# Designing an antibody Fv against a bacterial histidine kinase

The chemical problem at this site was a surface of mixed character. Acidic and basic side chains lay close together, beside a proline- and glycine-containing loop and a few aliphatic residues. A binder had to accommodate both signs of charge and compensate any polar group it stripped of water.

The target, from a bacterial histidine kinase: MTLVRDVMTPGPRCVDEHKTLVEAAQLLESLDVGALPIRGDDNRLIGMLTDRDIVVKCLARGGDPATTRAGELAEGVPVTVGADDDVFAVLETMKRHKVRRVPIVEGHDLVGIVSQADIAVALAPQLAGETVAEISE

The starting Fv: VH: EVQLQQSGPELVKPGASVKMSCKASGYNLIKANINWVKQSHGKSLEWIGRIRVARDRTFYNQKFKGKATLTVDKSSRTAHMELRSLTSADSALYFCVRSENLTPSGSDYWGQGTTVTVSS VL: DILLTQSPAILSVSPGERVSFSCRASQSIDDSLHWYQQRTNGSPRLVIKYATTLDSGIPSRFSGSGSGTDFTLSINSVESEDIADYYCQQTFQRSQTFGGGTKLEIK

Predicted complex (target, then binder):
Amino acid sequence: MTLVRDVMTPGPRCVDEHKTLVEAAQLLESLDVGALPIRGDDNRLIGMLTDRDIVVKCLARGGDPATTRAGELAEGVPVTVGADDDVFAVLETMKRHKVRRVPIVEGHDLVGIVSQADIAVALAPQLAGETVAEISE
Amino acid sequence: EVQLQQSGPELVKPGASVKMSCKASGYNLIKANINWVKQSHGKSLEWIGRIRVARDRTFYNQKFKGKATLTVDKSSRTAHMELRSLTSADSALYFCVRSENLTPSGSDYWGQGTTVTVSS
Amino acid sequence: DILLTQSPAILSVSPGERVSFSCRASQSIDDSLHWYQQRTNGSPRLVIKYATTLDSGIPSRFSGSGSGTDFTLSINSVESEDIADYYCQQTFQRSQTFGGGTKLEIK
């Protein structure tokens, strides 16, 4: 059994809930990712912010990304996996929620993130019947 | 142990092209960003571009679009940079630099550099 | 592109002295500022990431401070092995840039 903590990227970059959507977009661009965890006070994970969220939840509704804050786009209970869970729980979560990145928590604390690439690297021997090209991203 | 081994020095004529390599050992490139950095005689550093191996996606400094081409051969764990239409301004030391996705893009590992000398 | 201006161009100090390196950005870059050390004939080495975080293996005499536009790298007691060129780098934008560097000399 491979634990999520053994494959995750610890200490991931996040967007603070108080940052504007412009600042969040700049971070998404510089990191070349489509989604970032939204961090609240005391390292609490409050959601994920996607580049699509900025378009759909702000721009499309006539909002101003220069004044709208990242935390305002957090909706519902965040999709997470625990650091001490089996790594296959992340794969199932990605499939069920159609996400490419899953924030990893201990309690309410954000401690890591797992991407599709992290899963592919960690599980390459178990996926021998699948092409290596399917493990990118 | 992660190492980035760059190809040896190049002496080339103006107008020619050069293709240099950066081979990773002890590390799986699939999670990596490979950046290329030019260091000129005055010791100034310029970011040329980056290739994100997992997504096969390249980003270039606008100054180097048309001059540099970045590629990766995943099977040999080798990144390449081609510089074309060389002039004396291209004479420099060129570094490859590995960083990981989703972490601060401060560089973790630098190759030893490849010297390119464009003779008149 | 975001311009990073390092000053002074050369710092000359005696062993054991405290030194500070300045890097100023042409616009706010939040904390996306990193510091590198490059010894003669060597490759750059990451010292400080995200303005204040010491990279693994870097001596505790190094520290970083600042955010927004004004950033400082400090060495609280300079040693001879610290003789090098020091560069700041921003990664706030996808088009990354470096400062012009500051040379540290021991007099």

All structures and binding effects here were computational calls, based on how a structure prediction model built and scored the interface, and none was measured.

H: and L: mark the binder's heavy and light chains, numbered sequentially, while unprefixed residues belong to the target. Each design was compared with the parent sequence, meaning the best so far, and swaps were carried forward only where stated.

## 1. H:R55K and H:F59K

This pair of CDR-H2 swaps underperformed the starting sequence in silico. One shortened a basic side chain and the other replaced a ring with a charge. Neither sequence docked convincingly, so no contacts could explain the difference.

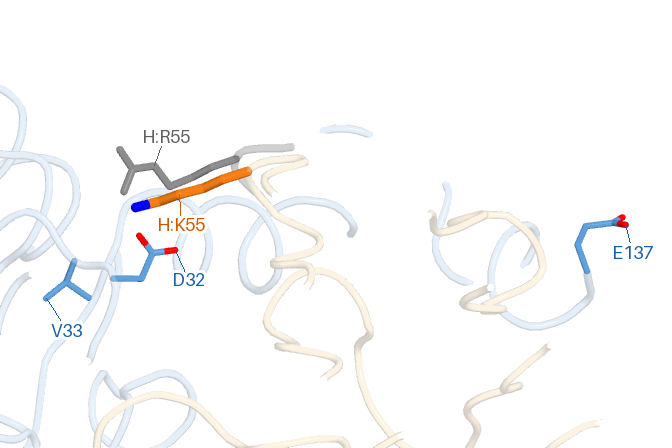
H:R55K near target Asp32, Val33 and Glu137, with the old side chain gray, the new one orange and target residues blue. In every panel, a dashed line is a polar contact in that particular model; some don't hold up in repeat predictions, and the text doesn't count them.

## 2. L:Q93R

With L:Q93R in CDR-L3, the design was predicted to bind better and became the parent sequence. A credible pose emerged, with L:Arg93 resting against target Gln26. The longer, positive side chain may have helped settle the loop near the acidic target Glu29.

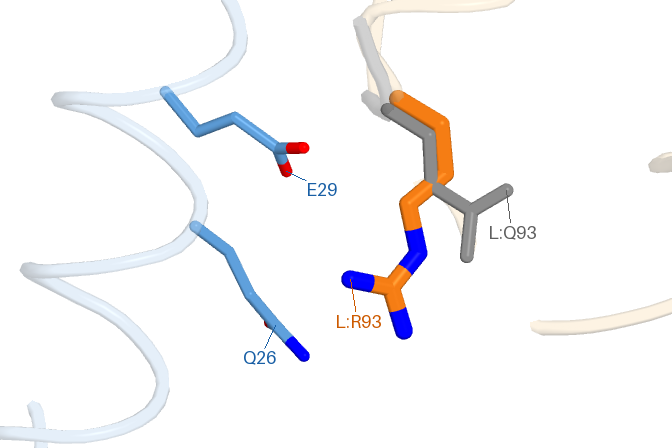
L:Q93R with target Gln26 and Glu29.

## 3. H:K31F

The CDR-H1 swap H:K31F was far inferior by the score. H:Lys31 had lain against target Asp118 and formed a salt bridge with it, whereas the variant had no reliable pose. Phenylalanine cannot pair with a carboxylate, so losing that charge partner was the likely cause.

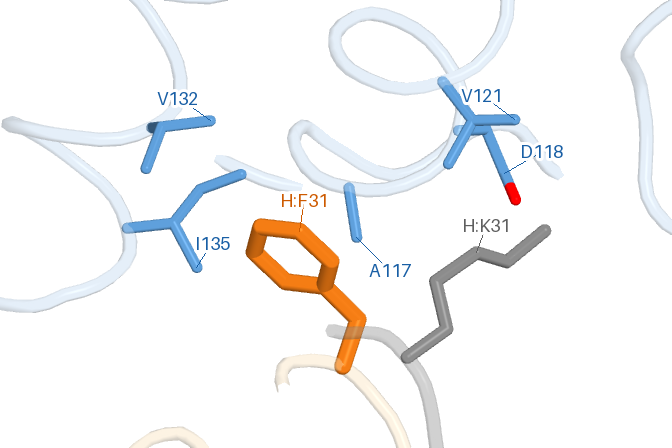
H:K31F laid onto the earlier design's pose, with target Ala117, Asp118, Val121, Val132 and Ile135.

## 4. H:R52K and H:P104I

Together, H:R52K and H:P104I outperformed the parent sequence in silico by a wide margin, and both were kept. In CDR-H2, H:Lys52 preserved the arginine's salt bridge and hydrogen bond to the backbone of target Asp32, without its close approach to the positive target Arg101.

In CDR-H3, H:Pro104 had only grazed target Gly11, Pro12 and Arg13. H:Ile104 packed against Gly11 and made a backbone-to-backbone hydrogen bond with it, plausibly because isoleucine has the amide hydrogen that proline lacks.

Elsewhere, a like-charge contact between H:Arg55 and target Arg100 disappeared, as did a hydrogen bond from H:Ser105 to the target Pro10 backbone. Less repulsion and better backbone pairing could both have contributed, but neither swap was tested alone.

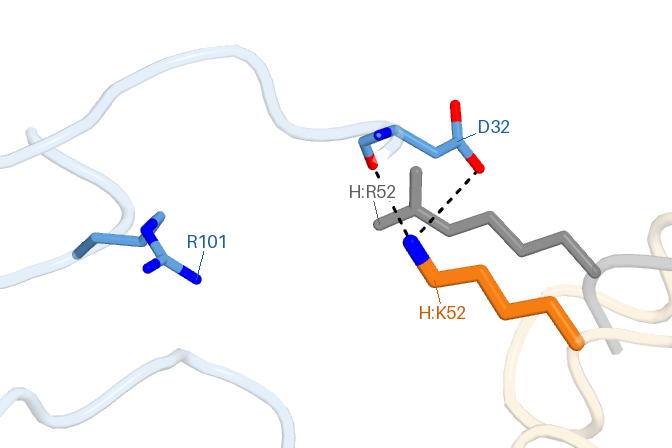
H:R52K with target Asp32 and Arg101.

## 5. H:L102G and H:I104T

These CDR-H3 swaps were predicted to bind worse. H:Gly102 retained the backbone hydrogen bond with target Arg13 but gave up leucine's packing on target Leu31 and Val33. H:Thr104 kept the backbone pairing with target Gly11, added another hydrogen bond there and shifted its packing to Arg13. H:Arg55 also returned close to target Arg100. The added polar contact apparently could not offset lost hydrophobic burial and renewed repulsion.

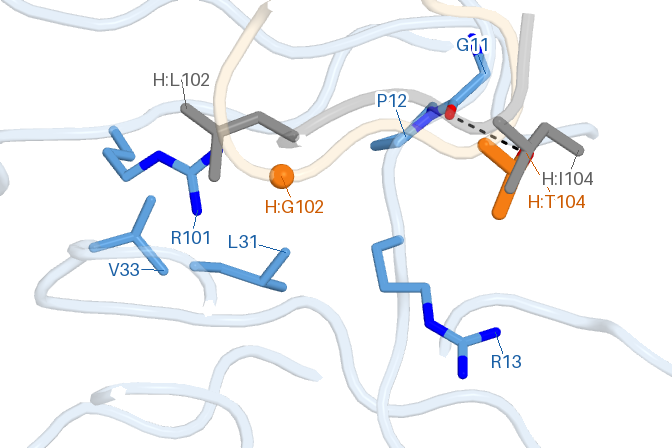
H:L102G and H:I104T with target Gly11, Pro12, Arg13, Leu31, Val33 and Arg101.

## 6. H:V53P and L:F92L

Combining H:V53P with L:F92L gave a design that badly underperformed in silico. No dependable pose remained. H:Val53 had made no consistent target contact, while L:Phe92 in CDR-L3 had hydrogen-bonded to target Ser30 through its backbone. Proline might have distorted CDR-H2 next to H:Lys52, though the two effects could not be separated.

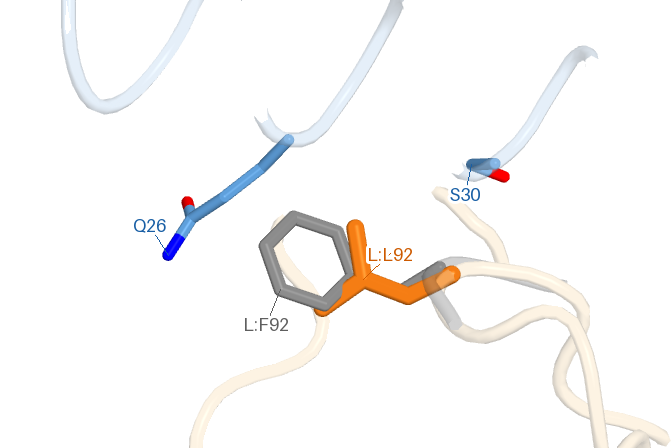
L:F92L with target Gln26 and Ser30.

## 7. L:Y50Q

Predicted binding was much worse after L:Y50Q in CDR-L2. L:Tyr50 had packed against target Arg13, and glutamine offered a hydrogen bond instead. An aromatic face suits arginine's flat, charged end, and a flexible amide was probably a poor substitute.

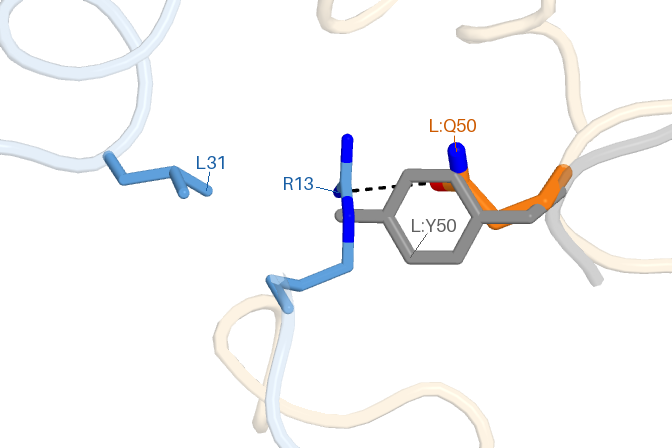
L:Y50Q with target Arg13 and Leu31.

## 8. H:N101W and L:F92L

By the score, H:N101W with L:F92L was far inferior. In CDR-H3, H:Trp101 only brushed target Arg13 and Leu31, as asparagine had. L:Leu92 kept the backbone hydrogen bond to target Ser30 and added packing on target Gln26, while H:Ser105 regained its bond to the target Pro10 backbone. These contacts did not explain the decline.

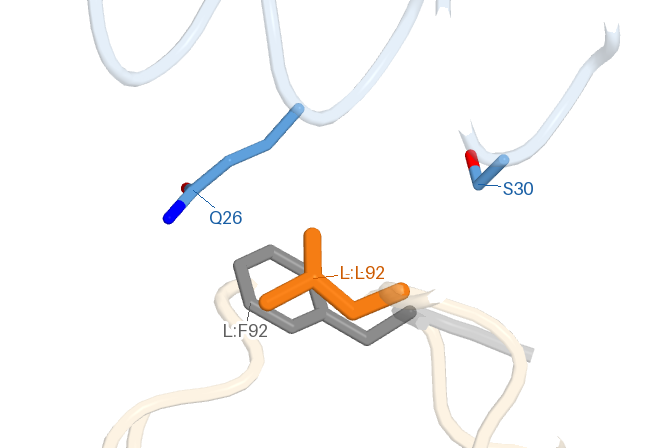
L:F92L with target Gln26 and Ser30.

## 9. L:Y50I and L:R93A

The design carrying L:Y50I and L:R93A was predicted to bind far worse. It could not be placed with confidence. Isoleucine removed the ring against target Arg13, and alanine removed a salt bridge that L:Arg93 made with target Glu29 in the parent sequence. Either loss could have mattered, consistent with designs 2 and 7.

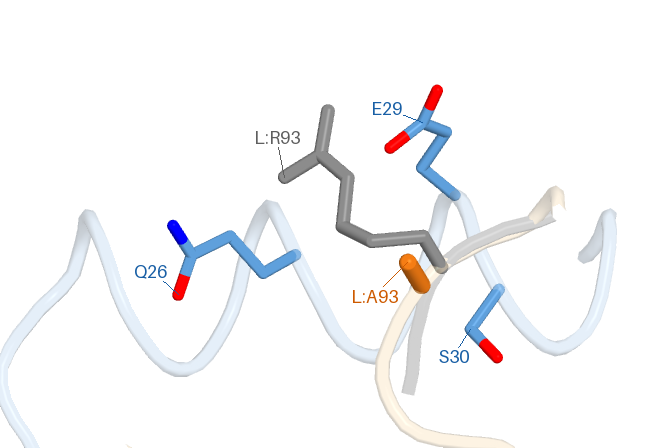
L:R93A with target Gln26, Glu29 and Ser30.

## 10. L:T91S

L:T91S in CDR-L3 underperformed heavily in silico. Both residues made only glancing contact with target Ser30, but H:Leu102 lost its packing on target Leu31, and H:Thr103 lost its hydrogen bonds to the backbone of target Pro10 and Gly11. Threonine's methyl group may therefore have helped hold CDR-H3 in position.

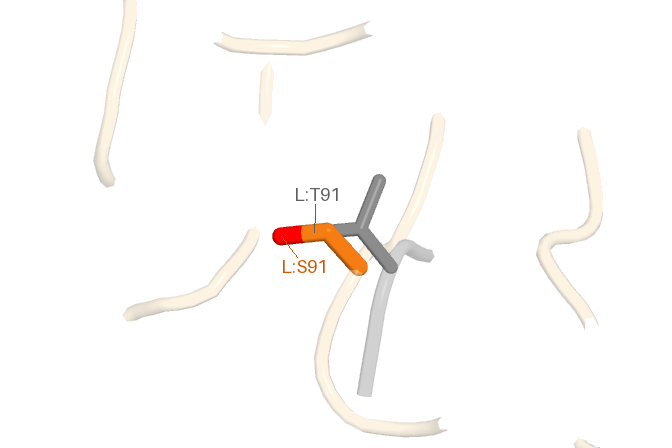
L:T91S, with no target residue close enough to be drawn.

## 11. H:N28R and L:F92T

This combination was inferior to the parent sequence by the score. In CDR-H1, H:Arg28 stayed on the fringe of target Val121, like the asparagine before it. L:Thr92 merely skimmed target Gln26 and Ser30, without the backbone hydrogen bond to Ser30. A shift in CDR-L3 was a plausible cause, although it was not isolated.

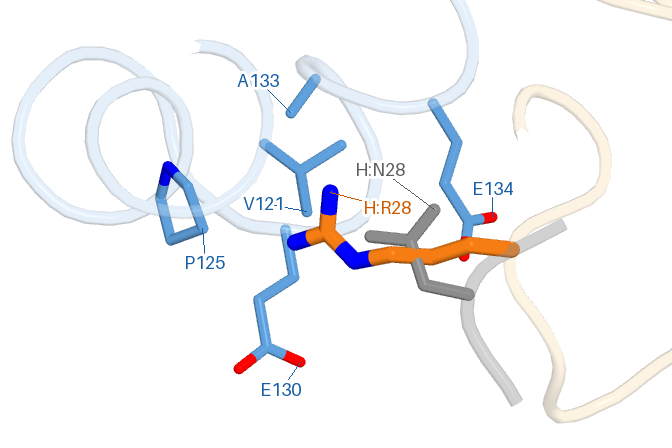
H:N28R with target Val121, Pro125, Glu130, Ala133 and Glu134.

## 12. H:N101W and L:S32W

Introducing these two tryptophans made predicted binding much worse. H:Asn101 and L:Ser32, in CDR-L1, had both lightly touched target Arg13, and the variant lacked a trustworthy pose. Two large rings may have overcrowded the space around that arginine.

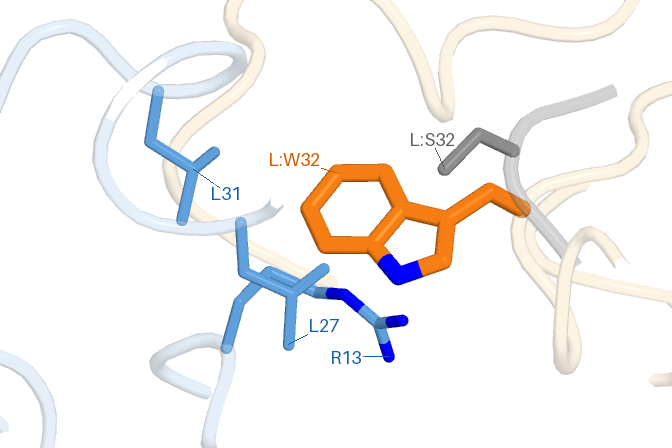
L:S32W with target Arg13, Leu27 and Leu31.

## 13. L:D31Y

In silico, the CDR-L1 swap L:D31Y underperformed by a large margin. It removed a salt bridge with target Arg13, and the pose became uncertain. Although a tyrosine suited that arginine at L:50, this position appeared to need the negative charge.

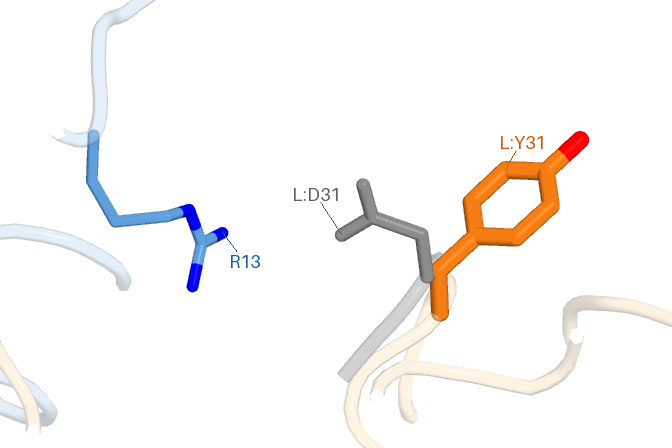
L:D31Y with target Arg13.

## 14. H:I30D and H:L102A

The score rated H:I30D with H:L102A far inferior. No convincing complex was modelled. H:Ile30 in CDR-H1 had just reached target Ile135, while H:Leu102 had covered target Leu31 and Val33. Alanine was probably too short for that patch, but the glycine-containing design 5 had suffered less, so the new aspartate may also have contributed.

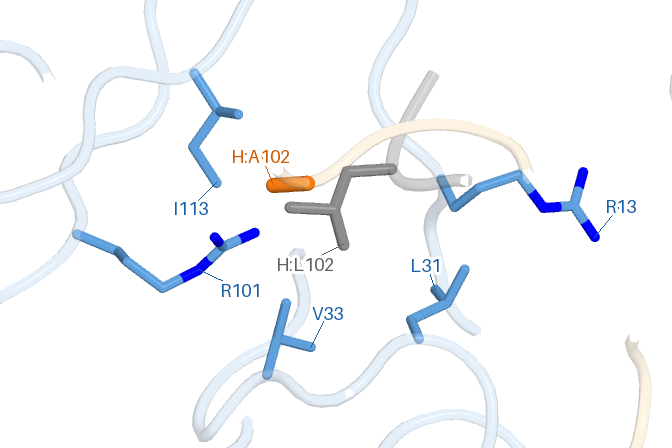
H:L102A with target Arg13, Leu31, Val33, Arg101 and Ile113.

## 15. H:F59I

On its own, H:F59I was predicted to bind worse. The CDR-H2 phenylalanine had packed against target Asp32, whereas isoleucine made no lasting contact. The shorter, branched side chain presumably lacked the reach.

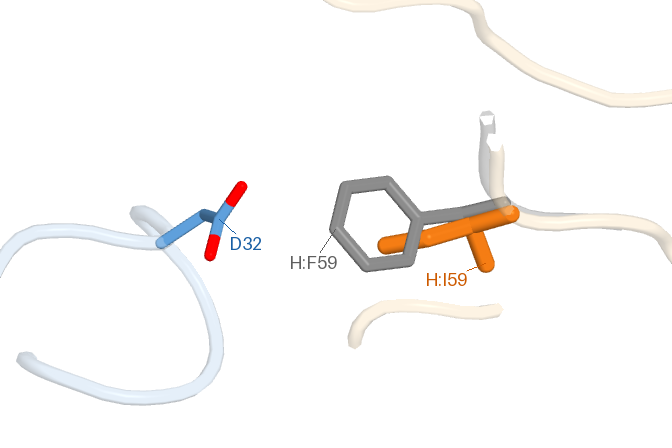
H:F59I with target Asp32.

## 16. H:N101P and H:T103S

These two CDR-H3 swaps were superior by the score, and both were retained. H:Pro101 kept the same light contact with target Arg13 and Leu31. H:Ser103 still hydrogen-bonded to the target Pro10 backbone but lost threonine's bond to Gly11. The contacts did not account for the gain. Proline may have stiffened the loop in a useful shape, but its effect was not tested alone.

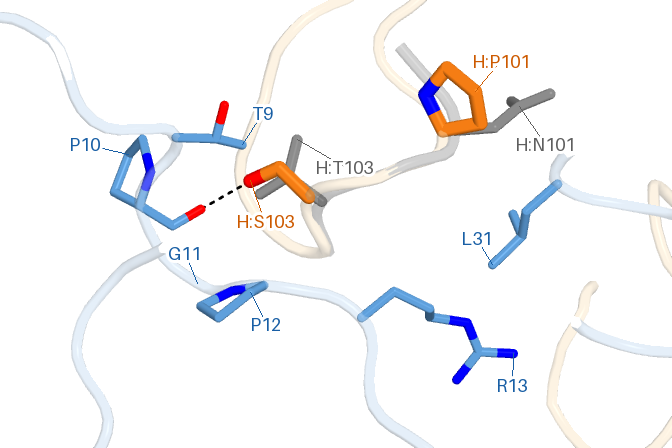
H:T103S and H:N101P with target Thr9, Pro10, Gly11, Pro12, Arg13 and Leu31.

## The final design

Design 16 was the best overall, combining L:Q93R, H:R52K, H:P104I, H:N101P and H:T103S. It was predicted to bind far better than the start, although its modelled interface was only moderately confident.

Its sequence: VH: EVQLQQSGPELVKPGASVKMSCKASGYNLIKANINWVKQSHGKSLEWIGRIKVARDRTFYNQKFKGKATLTVDKSSRTAHMELRSLTSADSALYFCVRSEPLSISGSDYWGQGTTVTVSS VL: DILLTQSPAILSVSPGERVSFSCRASQSIDDSLHWYQQRTNGSPRLVIKYATTLDSGIPSRFSGSGSGTDFTLSINSVESEDIADYYCQQTFRRSQTFGGGTKLEIK

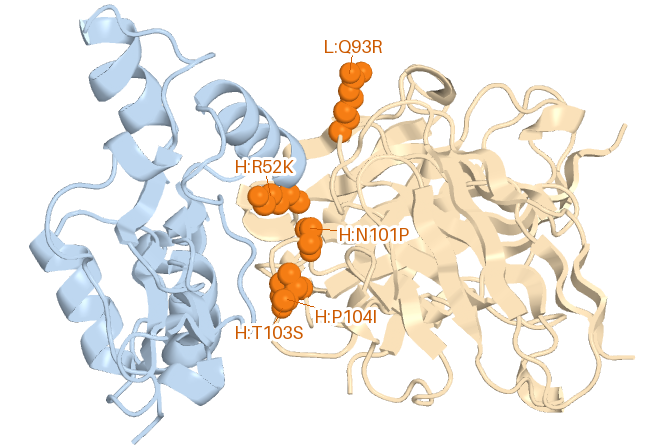
The whole final complex, with the target pale blue, the binder pale orange and side chains that differ from the start as orange spheres.

## What the predictions favored for this target

The predictions favored a CDR-H3 that paired with the target's exposed loop backbone: H:Leu102 with Arg13, H:Ser103 with Pro10 and H:Ile104 with Gly11. The best designs had a backbone amide hydrogen at H:104 and a hydrophobic side chain at H:102 long enough to cover target Leu31 and Val33.

Charges were best matched locally. Target Asp32 paired with H:Arg50, H:Lys52 and H:Arg57, with H:Phe59 packed alongside. Target Asp118 paired with H:Lys31, and target Lys19 with L:Asp30. Target Arg13 took an acid at L:31, an aromatic ring at L:50 and a hydrogen bond from the small L:Ser32. Arginine was favored at L:93, although L:Arg94 was the residue packing on target Glu29 in the final model.

The predictions argued against trading salt bridges for rings, replacing the aromatics at L:50 and H:59, or trimming L:Thr91. With less certainty, since the swaps came in pairs, they also disfavored replacing L:Phe92, crowding target Arg13 with tryptophan, and bringing positive charge close to target Arg100 and Arg101.